Side-chain swaps in a minibinder against a Bacillota response regulator

The surface this binder covered had two main parts: a largely hydrophobic helix face near the target's N-terminus, and a patch further along the chain where methionines and a tryptophan sat among polar and charged residues. The target was a response regulator transcription factor from Bacillota, and the binder was a 92-residue helical miniprotein. All structures and binding effects here were computed, and none was tested experimentally.

Target sequence: MKKPFDLELLLVKIKAILRRTYEYKHLEKEYLDEDTSYDIVRGRFVYQNKVLELTKSEGKIMSTLLGQRGNWVTREQLMMTLWNTDEFVTDATLSVHISRLRNKLKELTNGKDIIKTKKGVGYYID

Starting binder: SDSLIVELFEIVENAKNPKVAMDMLNTIMKTANTREGILYLLESIVEIVKGLKDKKKKQFYLILFKVFFRYGGEKDPEMRELLKEAEELVAQ

Predicted complex (target, then binder):
């Protein structure tokens, strides 16, 4: 059997990740700036006392991007994190979800571009 | 198919928490960060898909294939041929 890496060790590492709790019950909000926060538990944005409720798919997109804050996330990685949603996930479906979410955030924040995009790279939250 | 790699991919498939799923993908790529490592992952997916009939499960593996493919596959003729094969298998 030709294996270019230790698959047994990798499997142990992956199982260890599964056993950890990544839902931080101590962190109720993540602050994007002084005016803008995301309520992780409830899946909603707050901007200057205005609230935007997110759909399940939008919430998963935000959780993925915020969990990788400061790093680019590819379209394929996002599609993988959406895999277990009730909605069908394709390249076209992801683009629709992202476009809608970006527009909702721009409307909420009076024009802020919270989710950065770059063709051929992916998505980013600063 | 190696039963360990199938088990690995099924754990990824069933991860419901996005942070957990991303941590798993990042850990896999840190471990398999060579050409040979990426090829092993891609070839393993193609072999798994050959044995599948369920369209949704085939679609999962194509998305996973593309996650790994981004790590140098566009410049690698062998990886591009695997992509063509994977896409054909899923379209069946």
């Amino acid at each position: 059997m030709k294996k270019p890496f230790d698959l047994e060790l990798l499997l142990v590492k992956i199982k260890a990740i599964l056993r950890r709790t990544y839902e931080y019950k101590h962190l109720e909000k993540e602050y994007l700036d002084e005016d803008t926060s995301y309520d992780i538990v409830r899946g909603r944005f707050v901007y200057q006392n205005k609230v935007l409720e997110l759909t399940k798919s939008e919430g998963k997109i935000m959780s993925t991007l915020l969990g990788q804050r400061g790093n680019w996330v590819t379209r394929e990685q996002l599609m993988m994190t959406l895999w277990n949603t009730d909605e069908f996930v394709t390249d076209a479906t992801l683009s629709v979800h992202i476009s809608r979410l970006r527009n909702k955030l721009k409307e909420l924040t009076n024009g802020k571009d919270i989710i950065k995009t770059k063709k051929g790279v992916g998505y980013y939250i600063d | 198919s190696d039963s360990l790699i199938v088990e690995l991919f099924e754990i990824v498939e069933n991860a419901k928490n996005p942070k957990v799923a991303m941590d798993m993908l990042n850990t896999i790529m840190k471990t398999a960060n060579t050409r040979e490592g990426i090829l092993y992952l891609l070839e393993s997916i193609v072999e798994i898909v050959k044995g599948l009939k369920d369209k949704k499960k085939k679609q999962f593996y194509l998305i996973l294939f593309k996650v790994f493919f981004r790590y140098g596959g566009e410049k690698d003729p062998e990886m591009r041929e695997l992509l063509k094969e994977a896409e054909e298998l899923v379209a069946q």

Each candidate was built on the best design so far, the baseline, and compared with it. All swaps were in the binder.

L8R was expected to weaken binding sharply. Leu8, in the binder's first helix, had nestled against the target's Leu10, Leu11 and Ile14, and with arginine no reliable complex emerged. Burying a charge among those hydrocarbon side chains was probably too costly.

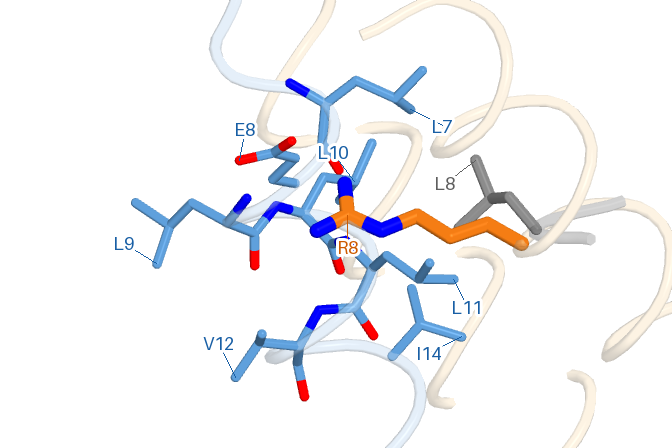
L8R overlaid on the earlier pose near target Leu10, Leu11 and Ile14, with the old side chain gray, the new one orange and target residues blue. Here and below, any dashes link polar atoms that lie close in one sampled model; a bond that most other predictions lack is treated as absent in the text.

When D2M+L8F was modeled, the complex was destabilized. Met2 gave up Asp2's salt bridge to target Lys3. Phe8 reached the same residues as leucine, but packing slipped elsewhere, including binder Glu7 against target Leu11. Either the lost charge pair or the bulkier ring could have been responsible.

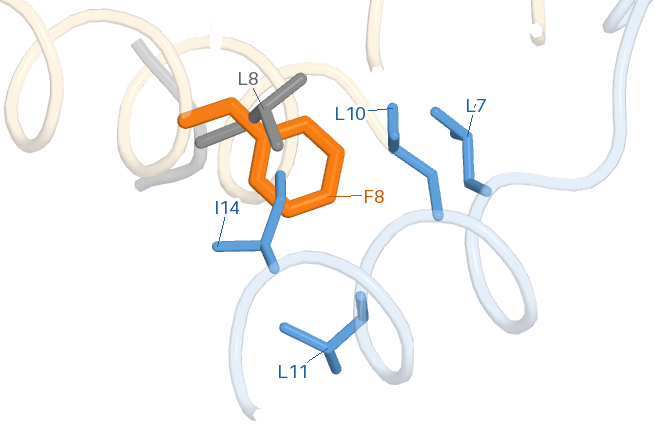
L8F beside target Leu7, Leu10, Leu11 and Ile14.

In the model, M22L+R70H appeared to leave the binder worse at binding. In helix 2, Leu22 kept Met22's contacts with target Gln68, Gln77 and Thr81 but missed Thr64. In helix 4, Arg70 had formed a salt bridge with target Glu76 and hydrogen bonds to the backbone of Gly120 and Val121, whereas His70 found no lasting partner.

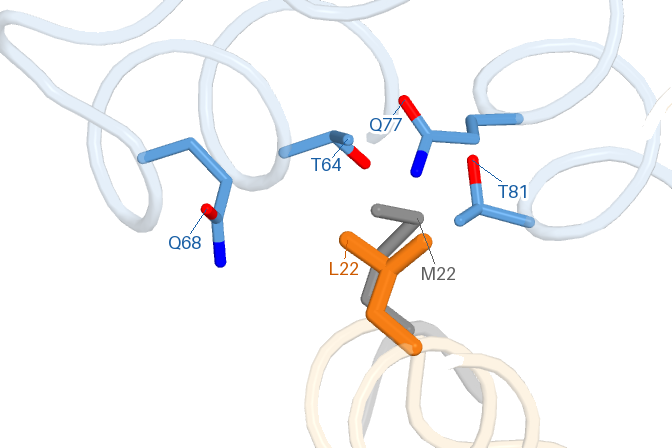
M22L among target Thr64, Gln68, Gln77 and Thr81.

L41S+K66R was expected to weaken binding. Leu41, in helix 3, had rested on target Phe5, which the small, polar serine hardly reached. Arg66 kept lysine's charge but only grazed target Glu76. Both swaps thinned the packing, so neither could be blamed alone.

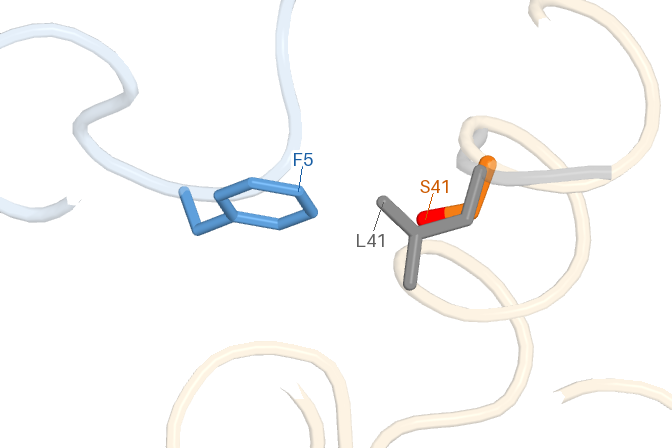
L41S next to target Phe5.

Modeling P18E gave a more stable complex. Pro18, early in helix 2, had simply leaned on target Lys60, Ser63, Thr64 and Thr81. Glutamate let go of Thr64 but added a salt bridge to Lys60 and a hydrogen bond to Ser63, so its carboxylate seemed well matched to this polar spot. This became the baseline.

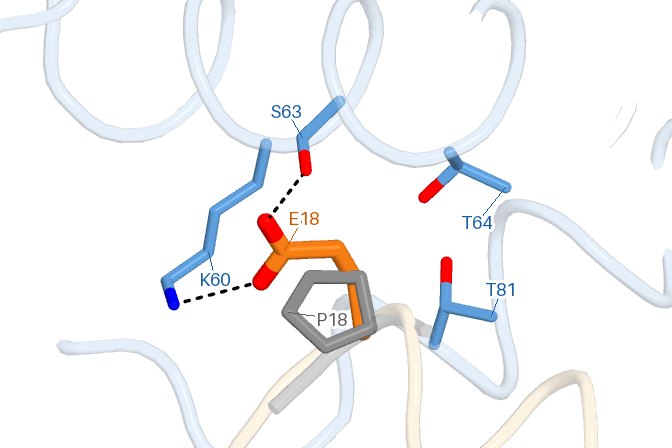
P18E with target Lys60, Ser63, Thr64 and Thr81.

E18P+M22L appeared to make the binder much worse at binding in the model. Restoring proline removed the links to target Lys60 and Ser63. Leu22 retained all of methionine's partners this time, although binder Lys66 and Val67 slipped off target Glu76 and Gln77, respectively. The reversal may have been only part of the cost.

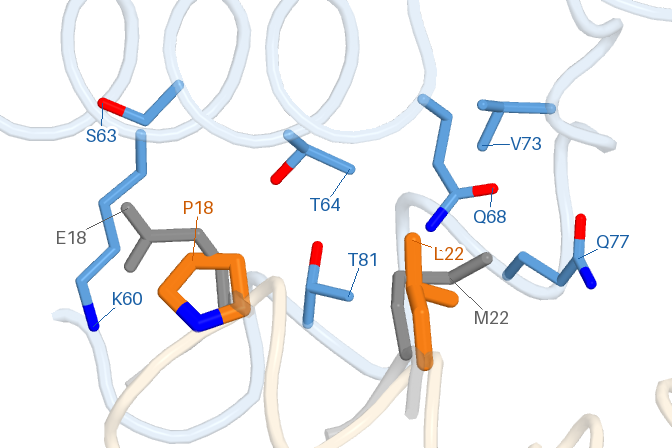
E18P+M22L near target Lys60, Ser63, Thr64, Gln68, Gln77 and Thr81.

L25K+T31P was predicted to weaken binding greatly. Leu25 had lain against target Met80, and Thr31 against Phe5 and Leu10, but the candidate gave no trustworthy pose. A charge at a hydrophobic contact and a proline in helix 2 were both plausible causes.

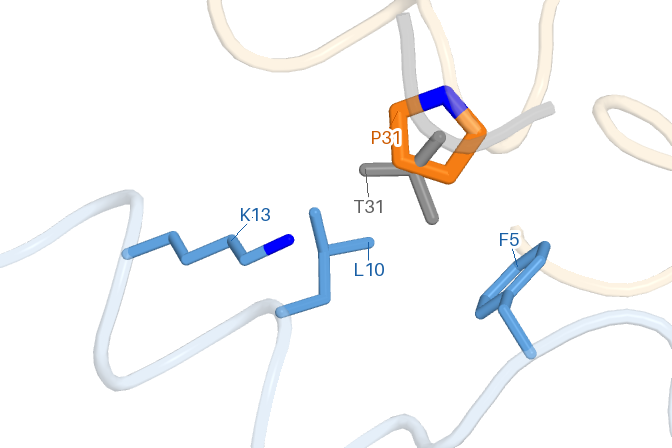
T31P near target Phe5, Leu10 and Lys13.

With K19I+A21K, the modeled complex was stabilized. Ile19 left Lys19's contact with target Tyr24 and just brushed Ser63. Ala21 had touched target Thr81, while the longer Lys21 lay along Met80 and hydrogen-bonded to its backbone. Binder Lys16 also gained a backbone hydrogen bond to target Lys60. Lys21 looked the likelier contributor, though it was not tested alone. Both swaps joined the baseline.

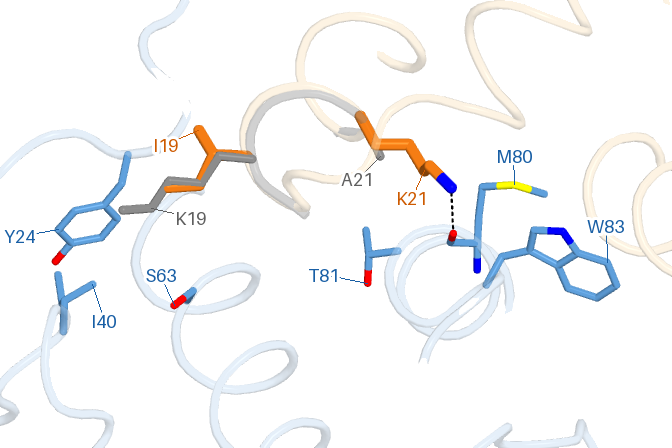
K19I+A21K with target Tyr24, Ser63, Met80, Thr81 and Trp83.

The model suggested that V20A+K21R left the binder worse at binding. Ala20 touched target Tyr22 where valine had touched Thr21. Arg21 stayed against Met80 without the backbone hydrogen bond, and binder Lys16 lost its bond too. Positive charge alone apparently did not reproduce lysine's geometry, though the smaller residue at 20 may also have mattered.

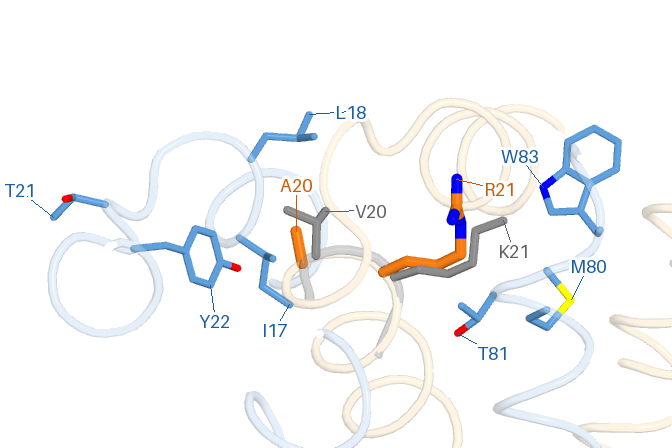
V20A+K21R near target Thr21, Tyr22 and Met80.

L4E+E18P was expected to leave binding about as it was. Glu4 kept leucine's contact with target Leu7 but put a negative charge near Glu8. Pro18 again gave up the salt bridge and hydrogen bond, while binder Ile19 and Val20 gained packing on target Ser63 and Tyr24. The contacts did not really explain the tie, which suggested that Glu18's value depended on context. The baseline stayed.

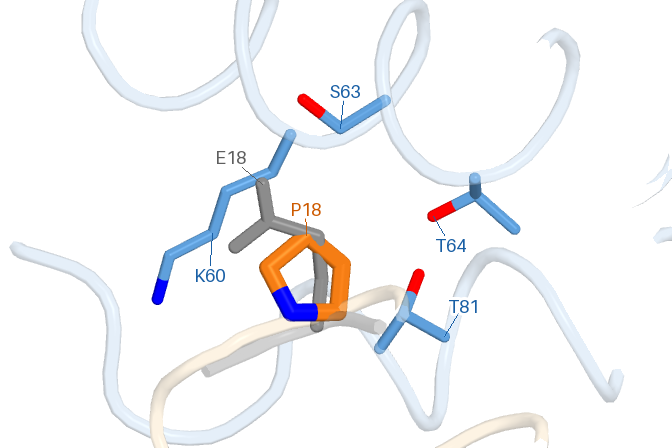
E18P beside target Lys60, Ser63, Thr64 and Thr81.

When V20Q+I28E was modeled, the complex was severely destabilized, with no dependable pose. Val20 had touched target Thr21, and Ile28 had sat against Leu10 and Ile14. A carboxylate on that hydrophobic face was the likelier problem, but glutamine's share was unknown.

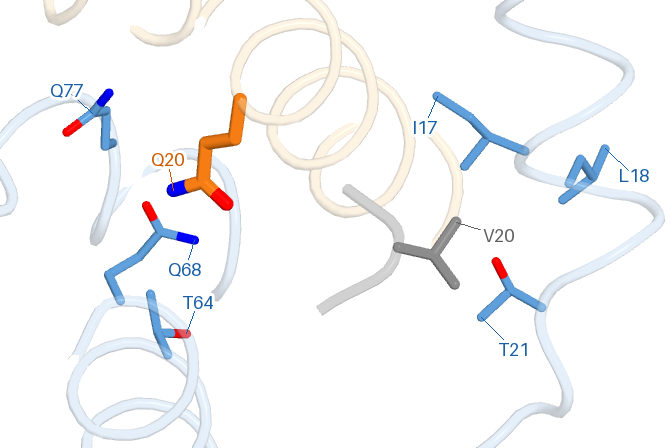
V20Q overlaid on the earlier pose near target Ile17, Leu18 and Thr21.

In the model, Q59M+A86I left the binder no better or worse at binding. Met59, in helix 4, lay against target Trp83 just as glutamine had, and position 86 in helix 5 made no steady contact with either side chain. Neither swap was kept.

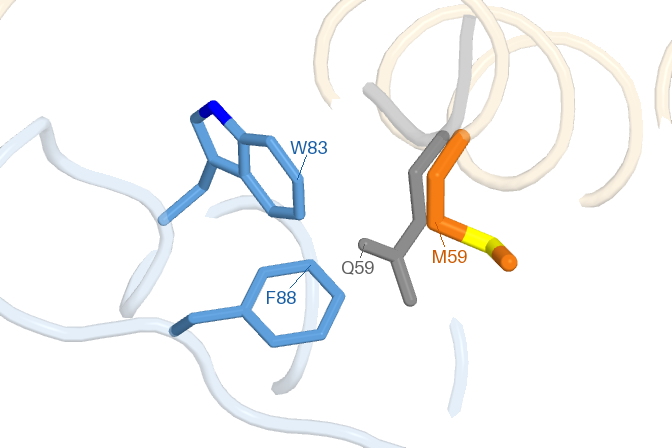
Q59M near target Trp83 and Phe88.

T27E was expected to leave binding roughly unchanged. Glutamate preserved threonine's packing on target Lys13, Ile14 and Ile17 and added a salt bridge to Lys13. That pairing may only have repaid the cost of displacing water from the charges. Thr27 stayed.

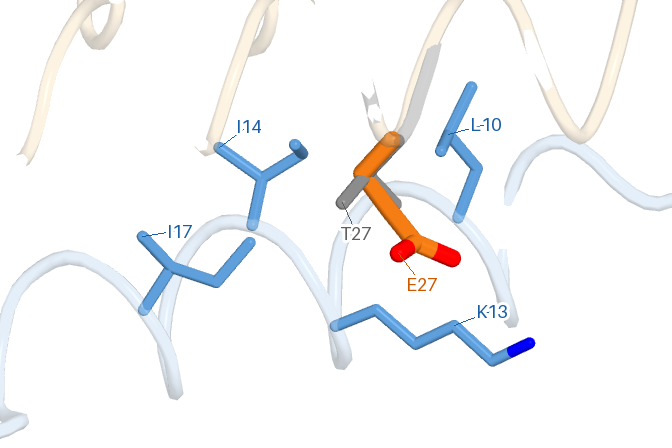
T27E with target Leu10, Lys13, Ile14 and Ile17.

The modeled complex was essentially unaffected by I5M+E36S. Met5 covered target Leu7 as isoleucine had, and Ser36, like Glu36, scarcely reached target Pro4. Both positions seemed tolerant, and the baseline stood.

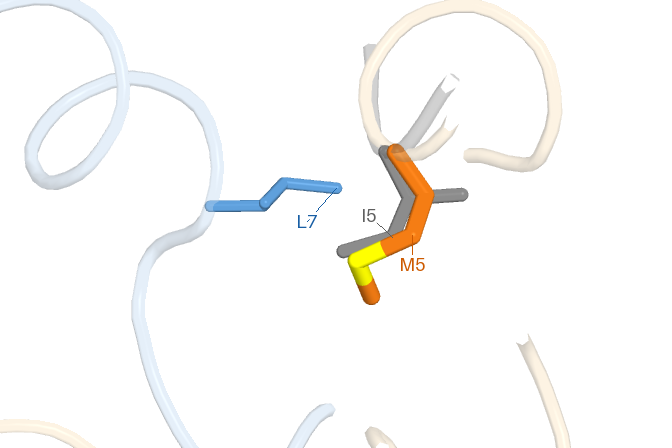
I5M against target Leu7.

F60A+I63L appeared to leave the modeled binder about equally good at binding. In helix 4, Ala60 lost phenylalanine's contact with target Met80 but kept Trp83. Leu63 held on to Met79 and Met80 and traded Trp83 for Glu76. The pair still covered the patch, which may explain why losing a ring cost so little. Neither was carried forward.

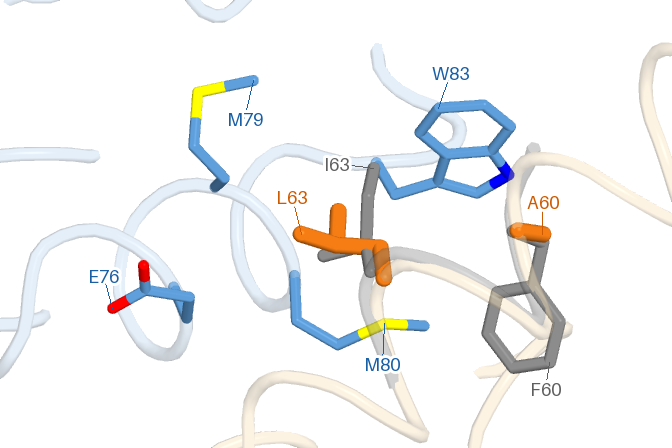
F60A+I63L with target Glu76, Met79, Met80 and Trp83.

M22Q was predicted to weaken binding markedly. Glutamine gained hydrogen bonds to target Gln77 and Thr81 but lost methionine's packing on Gln68 and Thr81. Nearby, binder Glu18 came away from target Ser63, and Lys16 lost its bond to Lys60. Despite its polar lining, this site seemed to prefer methionine's flexible, nonpolar fit to extra hydrogen bonds.

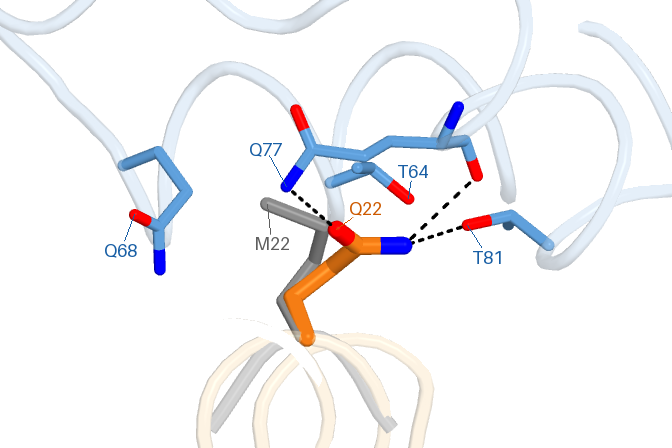
M22Q among target Thr64, Gln68, Gln77 and Thr81.

When L25F+N26K was modeled, the complex was destabilized. Phe25 still met target Met80, but Lys26 lost Asn26's hydrogen bond to target Gln68 and barely reached it. Binder Gln59 also left target Trp83. The missing bond, crowding by the ring, or both could account for this.

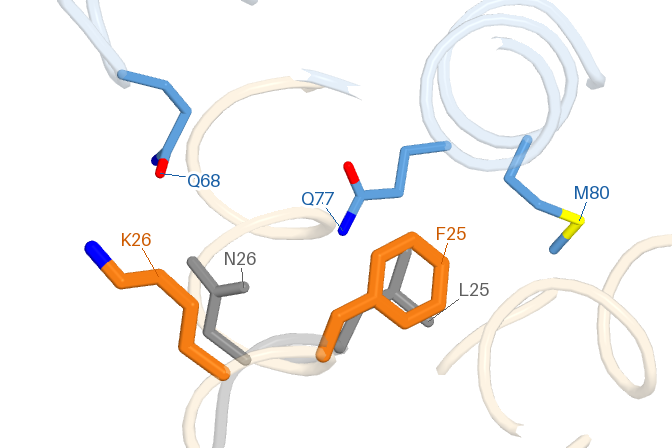
L25F+N26K near target Gln68, Gln77 and Met80.

In the model, Q59W+R70F appeared to make the binder better at binding. Gln59 had touched only target Trp83, whereas tryptophan spread across Met79, Trp83 and Phe88 and hydrogen-bonded to the backbone of Val89. Binder Lys56 gained contact with Phe88 as well. Phe70 gave up arginine's salt bridge and hydrogen bonds and merely rested on target Glu76. The broad indole was the likelier source of the gain, but the swaps were not separated. Both were kept.

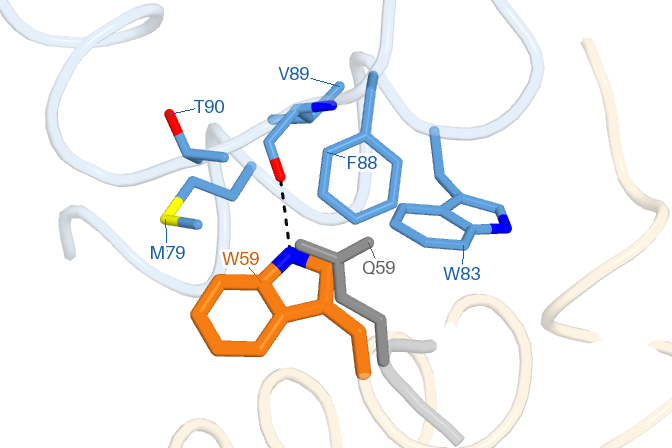
Q59W with target Met79, Trp83, Phe88, Val89 and Thr90.

That candidate was the best overall. It carried P18E+K19I+A21K+Q59W+R70F, had a confidently modeled interface, and was predicted to bind far better than the starting design.

Final binder: SDSLIVELFEIVENAKNEIVKMDMLNTIMKTANTREGILYLLESIVEIVKGLKDKKKKWFYLILFKVFFFYGGEKDPEMRELLKEAEELVAQ

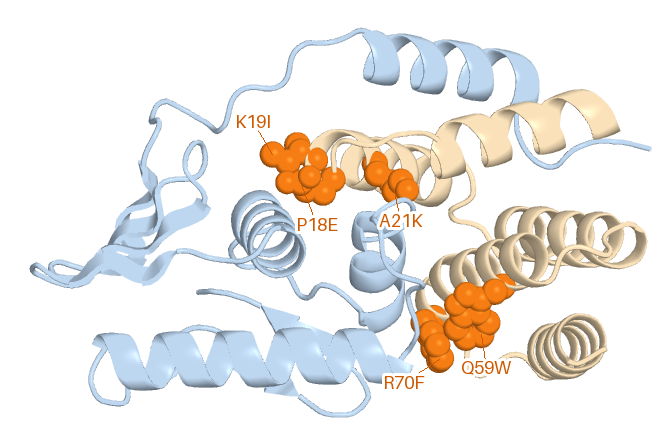
The final complex, with the target pale blue, the binder pale orange and the side chains changed from the start as orange spheres.

Overall, the predictions favored nonpolar side chains against the target's Phe5, Leu10, Leu11, Ile14 and Met80, supplied by binder Leu8, Ile28, Leu41 and Leu25. They favored methionine at binder position 22, and tryptophan at 59, in the company of Phe70, to cover target Met79, Trp83 and Phe88. The favored polar residues had specific partners: binder Glu18 with target Lys60 and Ser63, though its benefit varied with context, binder Lys21 with the Met80 backbone, and probably binder Asn26 with Gln68. Binder positions 5, 27, 36, 60, 63 and 86 accepted the swaps tried with little predicted change.

The clearest things to avoid, by these predictions, were arginine at binder position 8 and glutamine at 22. Charges at 25 or 28, proline at 31, serine at 41 and leucine at 22 were also suspect, though each came with a second swap. An added salt bridge or hydrogen bond was no guarantee of better predicted binding, especially when it cost existing packing.